How does an antibody hold a surface where greasy and charged side chains sit side by side? The site on this target, a helix-turn-helix domain protein, spans helices and loops that mix the two. Covering its nonpolar groups sheds water favorably, but any polar group covered along with them needs a new partner.

Target sequence: MFAMRYKMIGLKIAYYRKMRGYTQGQLAGKIGISTTYLGQIERGNNGKSYSLETLLSIAVGLDIDVNLLLSSSENI

Starting antibody Fv: VH: QITLKESGPTLVKPTQTLTLTCTVSGFSLTSYSINWIRQPPGKALEWLGVIIDDDLKLYNAAFMSRLTITKDNSKNQVVLTMNNMDPVDTATYYCARVEQDSMPFGFDYWGQGTLVTVSS VL: DIQMTQSPSSLSASVGDRVTITCKASQDIRKWLAWYQQKPGKAPKLLIYDASKRYTGVPDRFSGSGYGTDFTFTISSLQPEDIATYFCQQYYFIPPTFGQGTKLEIK

Modelled complex:
Amino acid sequence: MFAMRYKMIGLKIAYYRKMRGYTQGQLAGKIGISTTYLGQIERGNNGKSYSLETLLSIAVGLDIDVNLLLSSSENI
Amino acid sequence: QITLKESGPTLVKPTQTLTLTCTVSGFSLTSYSINWIRQPPGKALEWLGVIIDDDLKLYNAAFMSRLTITKDNSKNQVVLTMNNMDPVDTATYYCARVEQDSMPFGFDYWGQGTLVTVSS
Amino acid sequence: DIQMTQSPSSLSASVGDRVTITCKASQDIRKWLAWYQQKPGKAPKLLIYDASKRYTGVPDRFSGSGYGTDFTFTISSLQPEDIATYFCQQYYFIPPTFGQGTKLEIK
Repeated sequence: MFAMRYKMIGLKIAYYRKMRGYTQGQLAGKIGISTTYLGQIERGNNGKSYSLETLLSIAVGLDIDVNLLLSSSENI
Repeated sequence: QITLKESGPTLVKPTQTLTLTCTVSGFSLTSYSINWIRQPPGKALEWLGVIIDDDLKLYNAAFMSRLTITKDNSKNQVVLTMNNMDPVDTATYYCARVEQDSMPFGFDYWGQGTLVTVSS
Repeated sequence: DIQMTQSPSSLSASVGDRVTITCKASQDIRKWLAWYQQKPGKAPKLLIYDASKRYTGVPDRFSGSGYGTDFTFTISSLQPEDIATYFCQQYYFIPPTFGQGTKLEIK
């Protein structure tokens, strides 16, 4: 169970998305997922996992290394 | 005309809590995040944290245990609270904005800054 | 935290000179770098973002380049009003971090 990790990843996704100037719809469209799904992911996806491919696609869409999303919570 | 202004006490005793207010004009807090940055005398600038939205705040890990940032959109104010002040926290404190929706990151407007001295 | 190292620490040049300041990141920050000008007693002003893009209203004599770890800031023809401290700032990693600055003076 990694609910707090998924919450922190979601928070960082929202941070980087807003800093790149994307709405949820714009980023979701850029990477080929629904806006609703991206919104769920940003809120921690109810503690449920999602694919590594989805996370990697988000990082590419944001122009960041995926490790920035996965790194320790003490940076948040 | 875009302005940011820091206000609050300029002298704080060790262990006391610092509260600084950033009052903004000429832009909406819904379109810009407010960051707090400080500069100790003779040293590089240090980023403290950002508030983007009530539920979206990020703090520098070095300060996160004693740092809180809040905002009041109706008053055009962002408030920094830093607990347990120490003489090493003596610095000029700035608030600065970042546009959220139309360009990549950059602190395009800063307040004038306020010097906070922490001493007995 | 990512260390940003500027060179030189200070610089004297004549009006009309080409001025070059460098900034080196301790890790790859891609293009996520900004340059600021800070005059004595004043708040910093943003000059360059995304390594090379001039902020609105910034004169053409200011430019930036670089990608990854090595970045360059150039003033093509120094003007008297350009006396200031210049510093870089990365925003790829959290926390954003700043170079120590380069103090520019006129001979």

Nothing here is measured: structures and outcomes alike are computed predictions. H: and L: mark the binder's heavy and light chains, and target residues carry no prefix. Numbering runs sequentially along each chain, following no antibody scheme. The starting Fv is our first running best.

## Variant 1

Would you label H:F105Y a gain, a loss or neutral for predicted binding?

Result: Neutral, and the running best stands. In CDR-H3, the phenylalanine rests against M19, whereas tyrosine finds no lasting contact. That ring contact appears to be dispensable.

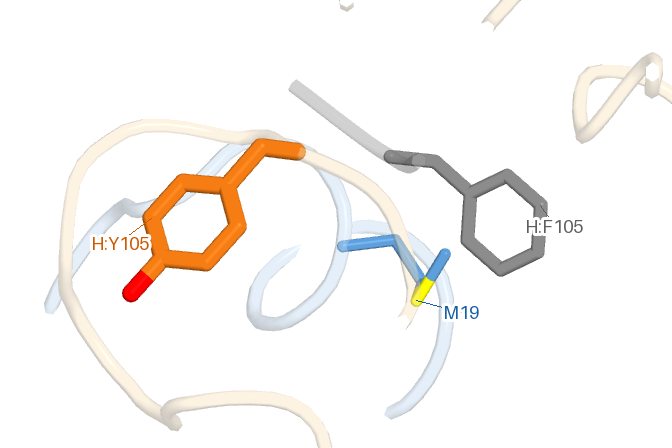
H:F105Y near M19, with the old side chain in gray, the new one in orange and the target in blue. Only one of the repeated predictions is pictured each time, with dashes for its possible hydrogen bonds; the discussion ignores those that don't recur across predictions.

## Variant 2

Does L:Y91L sacrifice predicted binding strength?

Result: No, predicted strength improves, and the substitution is kept. The CDR-L3 tyrosine has no stable partner on the target, but leucine meets M19. A branched aliphatic group plausibly fits the flexible methionine better than a rigid ring does. Other contacts shift too: framework residue H:M64 reaches N75, while H:L58 leaves L11 and L:R30 leaves I64.

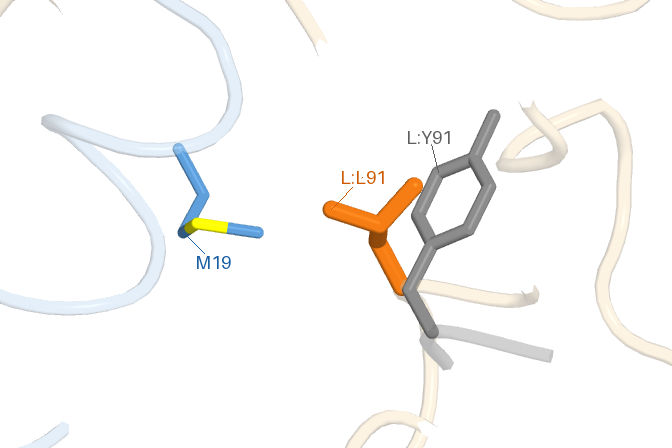
L:Y91L beside target M19.

## Variant 3

Assume L:I94H is introduced. Is binding predicted to drop?

Result: Yes, it is predicted to drop sharply, so isoleucine stays. This CDR-L3 side chain lies against Y15, Y16 and E74, and histidine retains only E74. The polar imidazole is probably a poor replacement for hydrocarbon against the tyrosine rings.

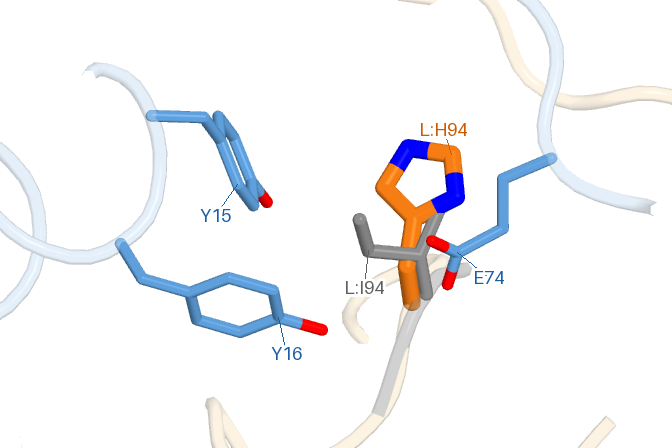
L:I94H with target Y15, Y16 and E74.

## Variant 4

How does L:Y92R stack up against the running best on predicted binding?

Result: Far behind it, and the variant is dropped. In CDR-L3, L:Y92 covers I64 and L68, hydrogen-bonds to the D65 backbone, and uses its own backbone to bond with Y16. With arginine, the modelled complex is too uncertain to describe. A flexible, charged chain presumably suits that nonpolar patch badly.

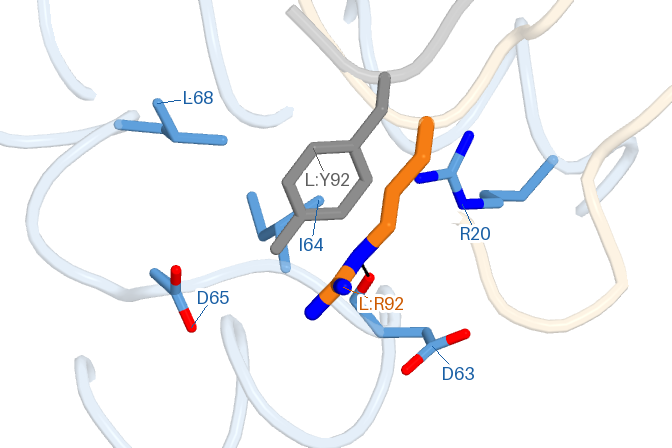
L:Y92R with target R20, D63, I64, D65 and L68.

## Variant 5

How does H:P104L alter the way the binder is predicted to recognise the target?

Result: Predicted recognition is essentially unchanged, and leucine is not adopted. The CDR-H3 proline touches R20, while leucine settles on nothing. The salt bridge from H:D101 to R17 also goes, but H:V98 meets M19 and L:R30 regains I64, which may compensate.

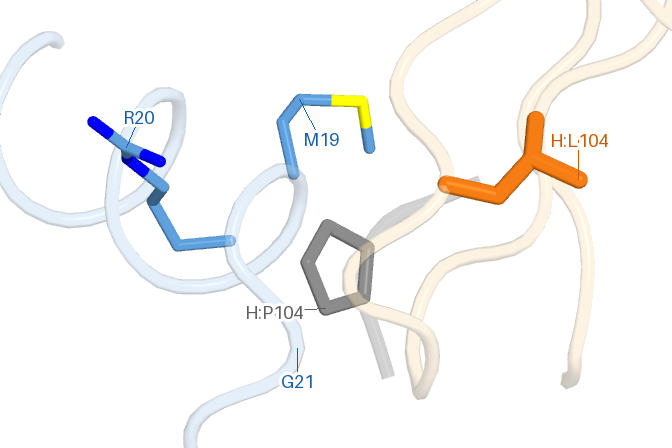
H:P104L beside target M19, R20 and G21.

## Variant 6

Is H:S102P a gain, a loss or neutral for predicted binding?

Result: Neutral, so serine remains. Its backbone hydrogen-bonds to that of G21, and proline, which has no amide hydrogen, loses the link. Contacts with R17, K18 and R20 lapse elsewhere, perhaps offset by new packing against L11, A14 and M19.

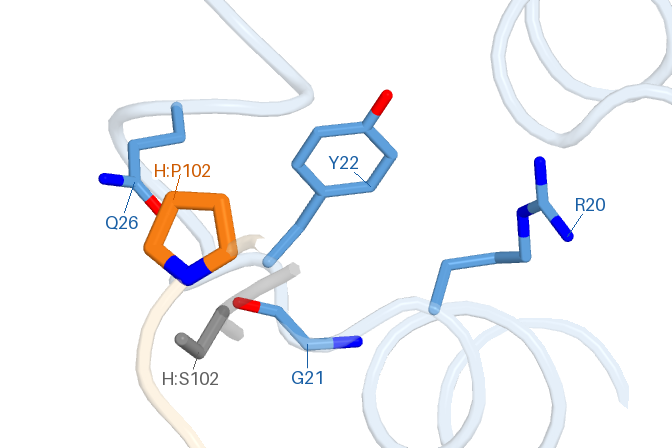
H:S102P near target R20, G21, Y22 and Q26, with the old binder overlaid on the new pose.

## Variant 7

Does L:Y92W give up any predicted binding strength?

Result: Yes, a great deal, and tyrosine stays. Tryptophan yields no reliable placement to compare with tyrosine's hold on Y16, I64, D65 and L68. Since both arginine and a larger aromatic fare badly, the position seems to need tyrosine's particular size and its hydroxyl.

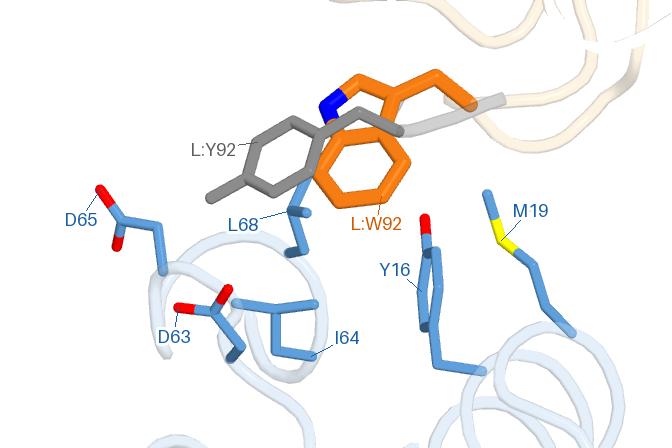
L:Y92W with target Y16, I64, D65 and L68.

## Variant 8

Suppose we introduce H:D101G/H:P104V. Is binding predicted to drop?

Result: No, it is predicted to rise, and both substitutions carry forward. Aspartate forms salt bridges with R17 and K18 and touches T23. Glycine trades these for hydrogen bonds from its backbone to Q26 and the G21 backbone. Valine only grazes M19, R20 and G21, where proline leans on R20.

Nearby, H:Q100 engages K18 and H:V98 meets M19, while H:L56 loosens from L11 and K18. A more flexible CDR-H3 may fit the target loop better, though neither substitution can be credited alone.

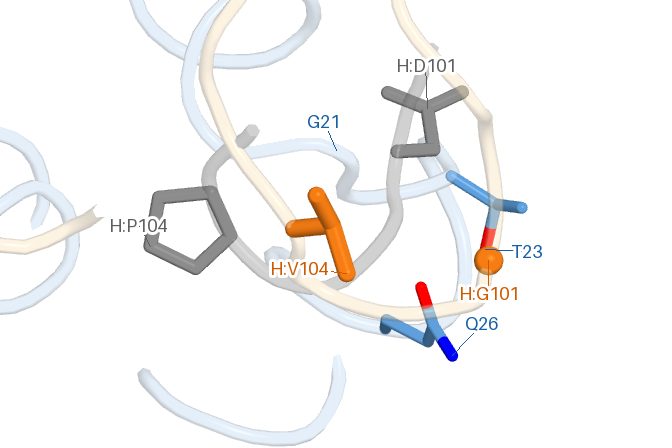
H:D101G/H:P104V near target G21, T23 and Q26, with the old binder overlaid on the new pose.

## Variant 9

Where does L:R30H stand against the running best on predicted binding?

Result: Roughly level, so arginine remains. From CDR-L1 it touches D63 and I64, making a salt bridge to D63 and a hydrogen bond to its backbone. Histidine hydrogen-bonds to D63, and L:W32 adds a bond there too. Hydrogen bonding can apparently stand in for the charge pair.

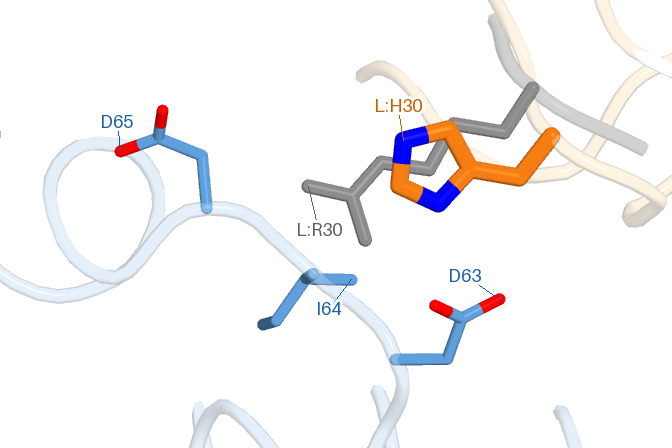
L:R30H beside target D63, I64 and D65.

## Variant 10

What does H:I52L/H:V98F do to predicted recognition of the target?

Result: Predicted recognition worsens, and the pair is set aside. In CDR-H2, isoleucine spans L11, Y15 and K18, but leucine reaches only K18. Phenylalanine contacts M19 just as valine does. H:Q100 lets go of K18, although H:D54 gains a salt bridge there. Lost cover over Y15 is a plausible cause, but so is the added bulk of H:F98.

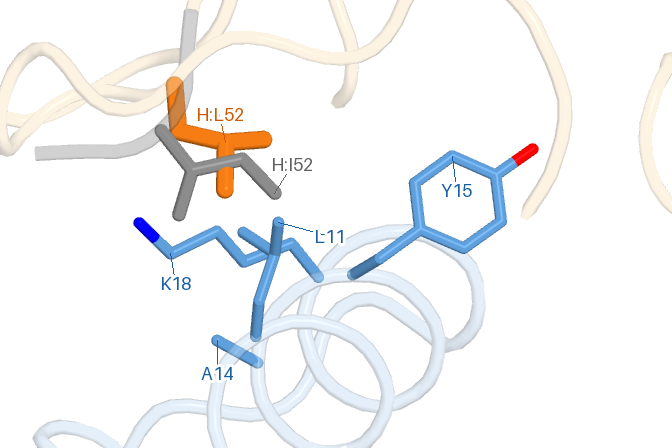
H:I52L with target L11, A14, Y15 and K18.

## Variant 11

Which label fits H:Q100W/L:W32E for predicted binding: gain, loss or neutral?

Result: Loss, and neither is kept. H:W100 spreads over K18, M19 and G21 but lacks glutamine's hydrogen bond to the K18 backbone, and H:G101 and H:M103 lose their backbone bonds to G21. L:E32 forms a salt bridge with R20, replacing an indole that covers Y16, R20 and I64 and bonds to the D63 backbone. Either disruption could be responsible.

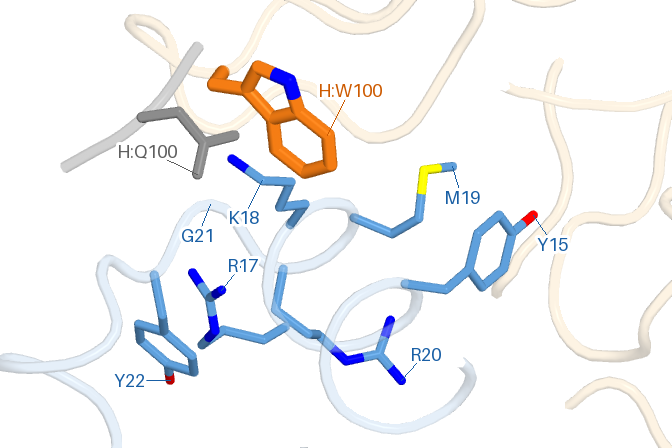
H:Q100W among target residues including K18, M19 and G21.

## Variant 12

Does H:L56G/H:F105S sacrifice predicted binding strength?

Result: No, predicted strength improves, making this the running best. H:L56 is by now only at the fringe of the interface, as is the glycine replacing it. H:F105 now lies against R20, whereas serine hydrogen-bonds to the M19 backbone.

The light chain adjusts: the L:L91 backbone bonds to R20, L:D50 loses its salt bridge to R20, and L:W32 shifts from Y16 and I64 toward D63. A small polar residue may fit better beside the target backbone, but the glycine could contribute too.

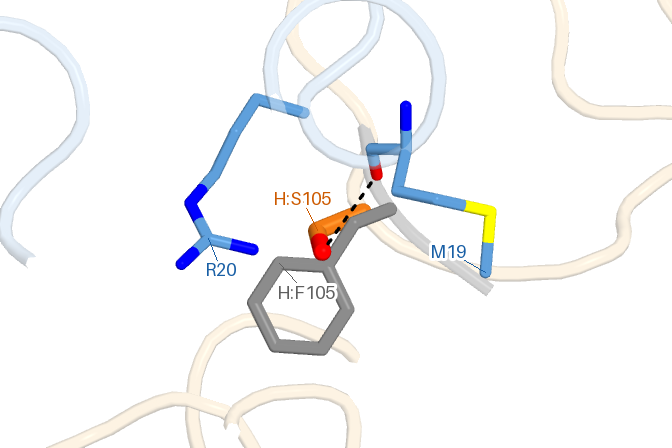
H:F105S beside target M19 and R20.

## Variant 13

Assume H:S105F/L:K31I is introduced. Is binding predicted to drop?

Result: Yes, it is predicted to drop, and the running best stands. Phenylalanine exchanges the M19 backbone bond for contact with R20, H:S102 loses its bond to G21, and L:W32 and L:D50 resume their earlier contacts. L:K31 and its replacement both merely brush D63. Suspicion therefore falls on the phenylalanine, although its effect is not isolated.

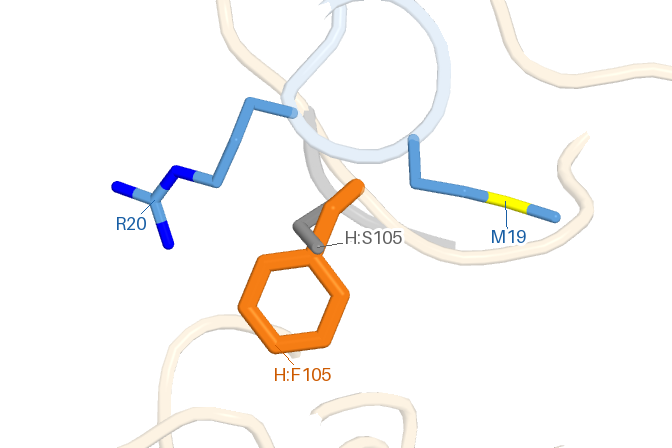
H:S105F beside target M19 and R20.

## Variant 14

How does H:Y59L/H:S102T compare with the running best on predicted binding?

Result: About level, and it is not carried forward. Threonine preserves serine's backbone bond to G21, while leucine loses the CDR-H2 tyrosine's backbone bond to N75. K18 parts from H:I52 and H:D53 but gains a hydrogen bond with H:S33. The contacts do not clearly explain why these losses cost so little.

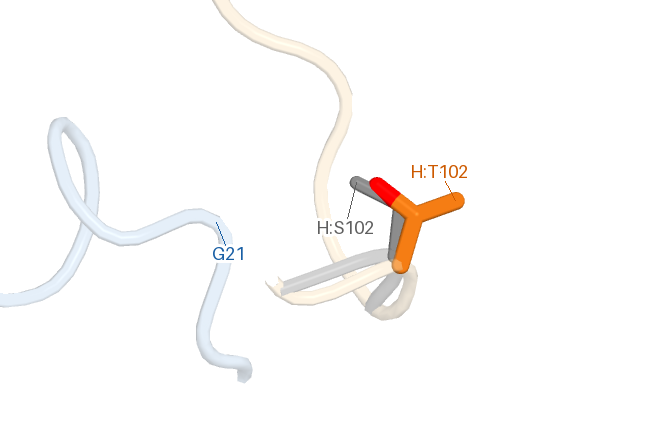
H:S102T beside target G21.

## Variant 15

How does H:Q100E alter predicted recognition of the target?

Result: It is much the same, so glutamine remains. Glutamine lies along K18 and bonds to its backbone. Glutamate instead forms salt bridges with R17 and K18 and touches T23. The cost of stripping water from these charges may cancel their attraction.

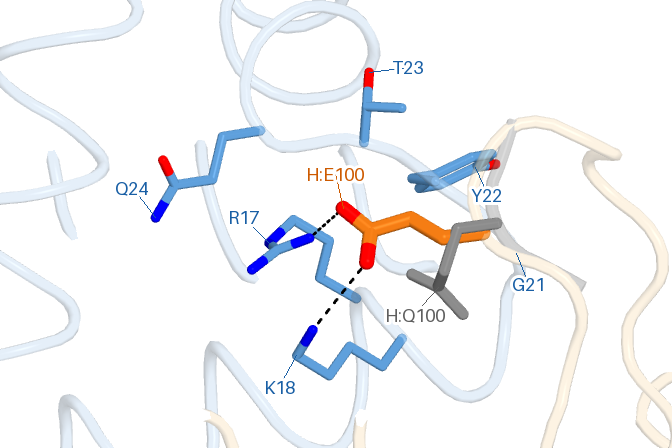
H:Q100E among target residues including R17, K18 and T23.

## Variant 16

Would you call H:Y59T/H:V104W a gain, a loss or neutral for predicted binding?

Result: Neutral, leaving the running best in place. Threonine keeps the backbone bond to N75, and tryptophan, like valine, only skims M19, R20 and G21. Neither side chain appears to bear much load. H:S105 loses its bond to M19 as H:S33 gains one to K18, so that serine bond seems not to be essential.

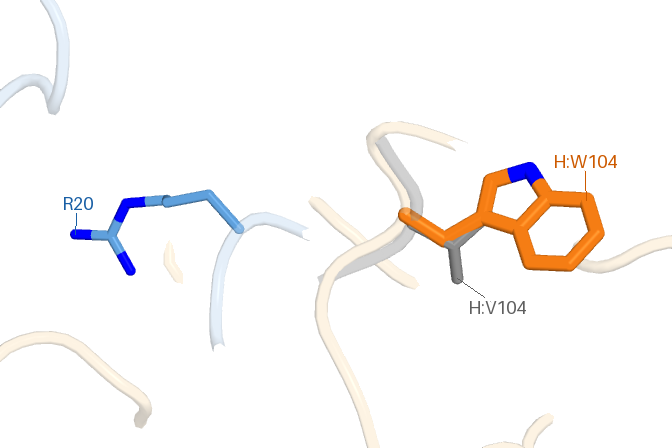
H:V104W beside target R20.

## What the target asks of a binder

The best design overall is variant 12, which carries H:L56G/H:D101G/H:P104V/H:F105S/L:Y91L and is predicted to bind far better than the start.

Final sequence: VH: QITLKESGPTLVKPTQTLTLTCTVSGFSLTSYSINWIRQPPGKALEWLGVIIDDDGKLYNAAFMSRLTITKDNSKNQVVLTMNNMDPVDTATYYCARVEQGSMVSGFDYWGQGTLVTVSS VL: DIQMTQSPSSLSASVGDRVTITCKASQDIRKWLAWYQQKPGKAPKLLIYDASKRYTGVPDRFSGSGYGTDFTFTISSLQPEDIATYFCQQLYFIPPTFGQGTKLEIK

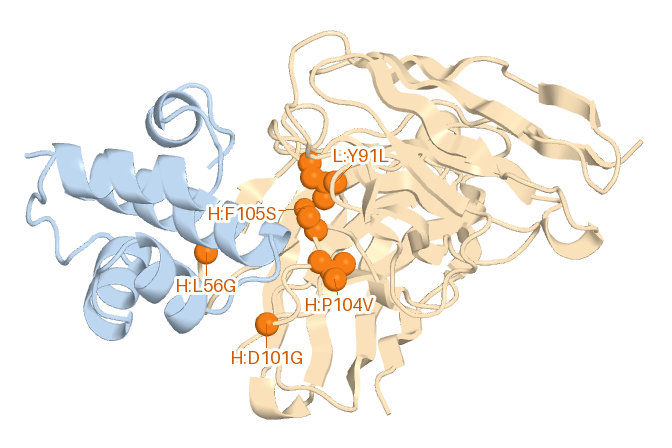
The whole final complex, with the target in pale blue, the binder in pale orange and side chains that differ from the start as orange spheres.

The predictions favor a closely fitted CDR-L3: tyrosine at L:92 against I64, L68 and the D65 backbone, isoleucine at L:94 against Y15 and Y16, and leucine over tyrosine at L:91. They also favor keeping H:I52 across L11, Y15 and K18, H:V98 on M19, and L:W32 by R20 and D63, though this evidence comes from paired substitutions.

Around M19, G21 and Q26, they favor a CDR-H3 that makes backbone hydrogen bonds, with small residues at H:101 and H:105, each of which arrives alongside another substitution. H:104 tolerates varied nonpolar side chains, and L:30 can serve D63 with either arginine or histidine.

The predictions argue most strongly against arginine or tryptophan at L:92 and histidine at L:94. They also give no reason to chase the target's positive charges, since neither variant that adds a glutamate opposite R17, K18 or R20 comes out ahead.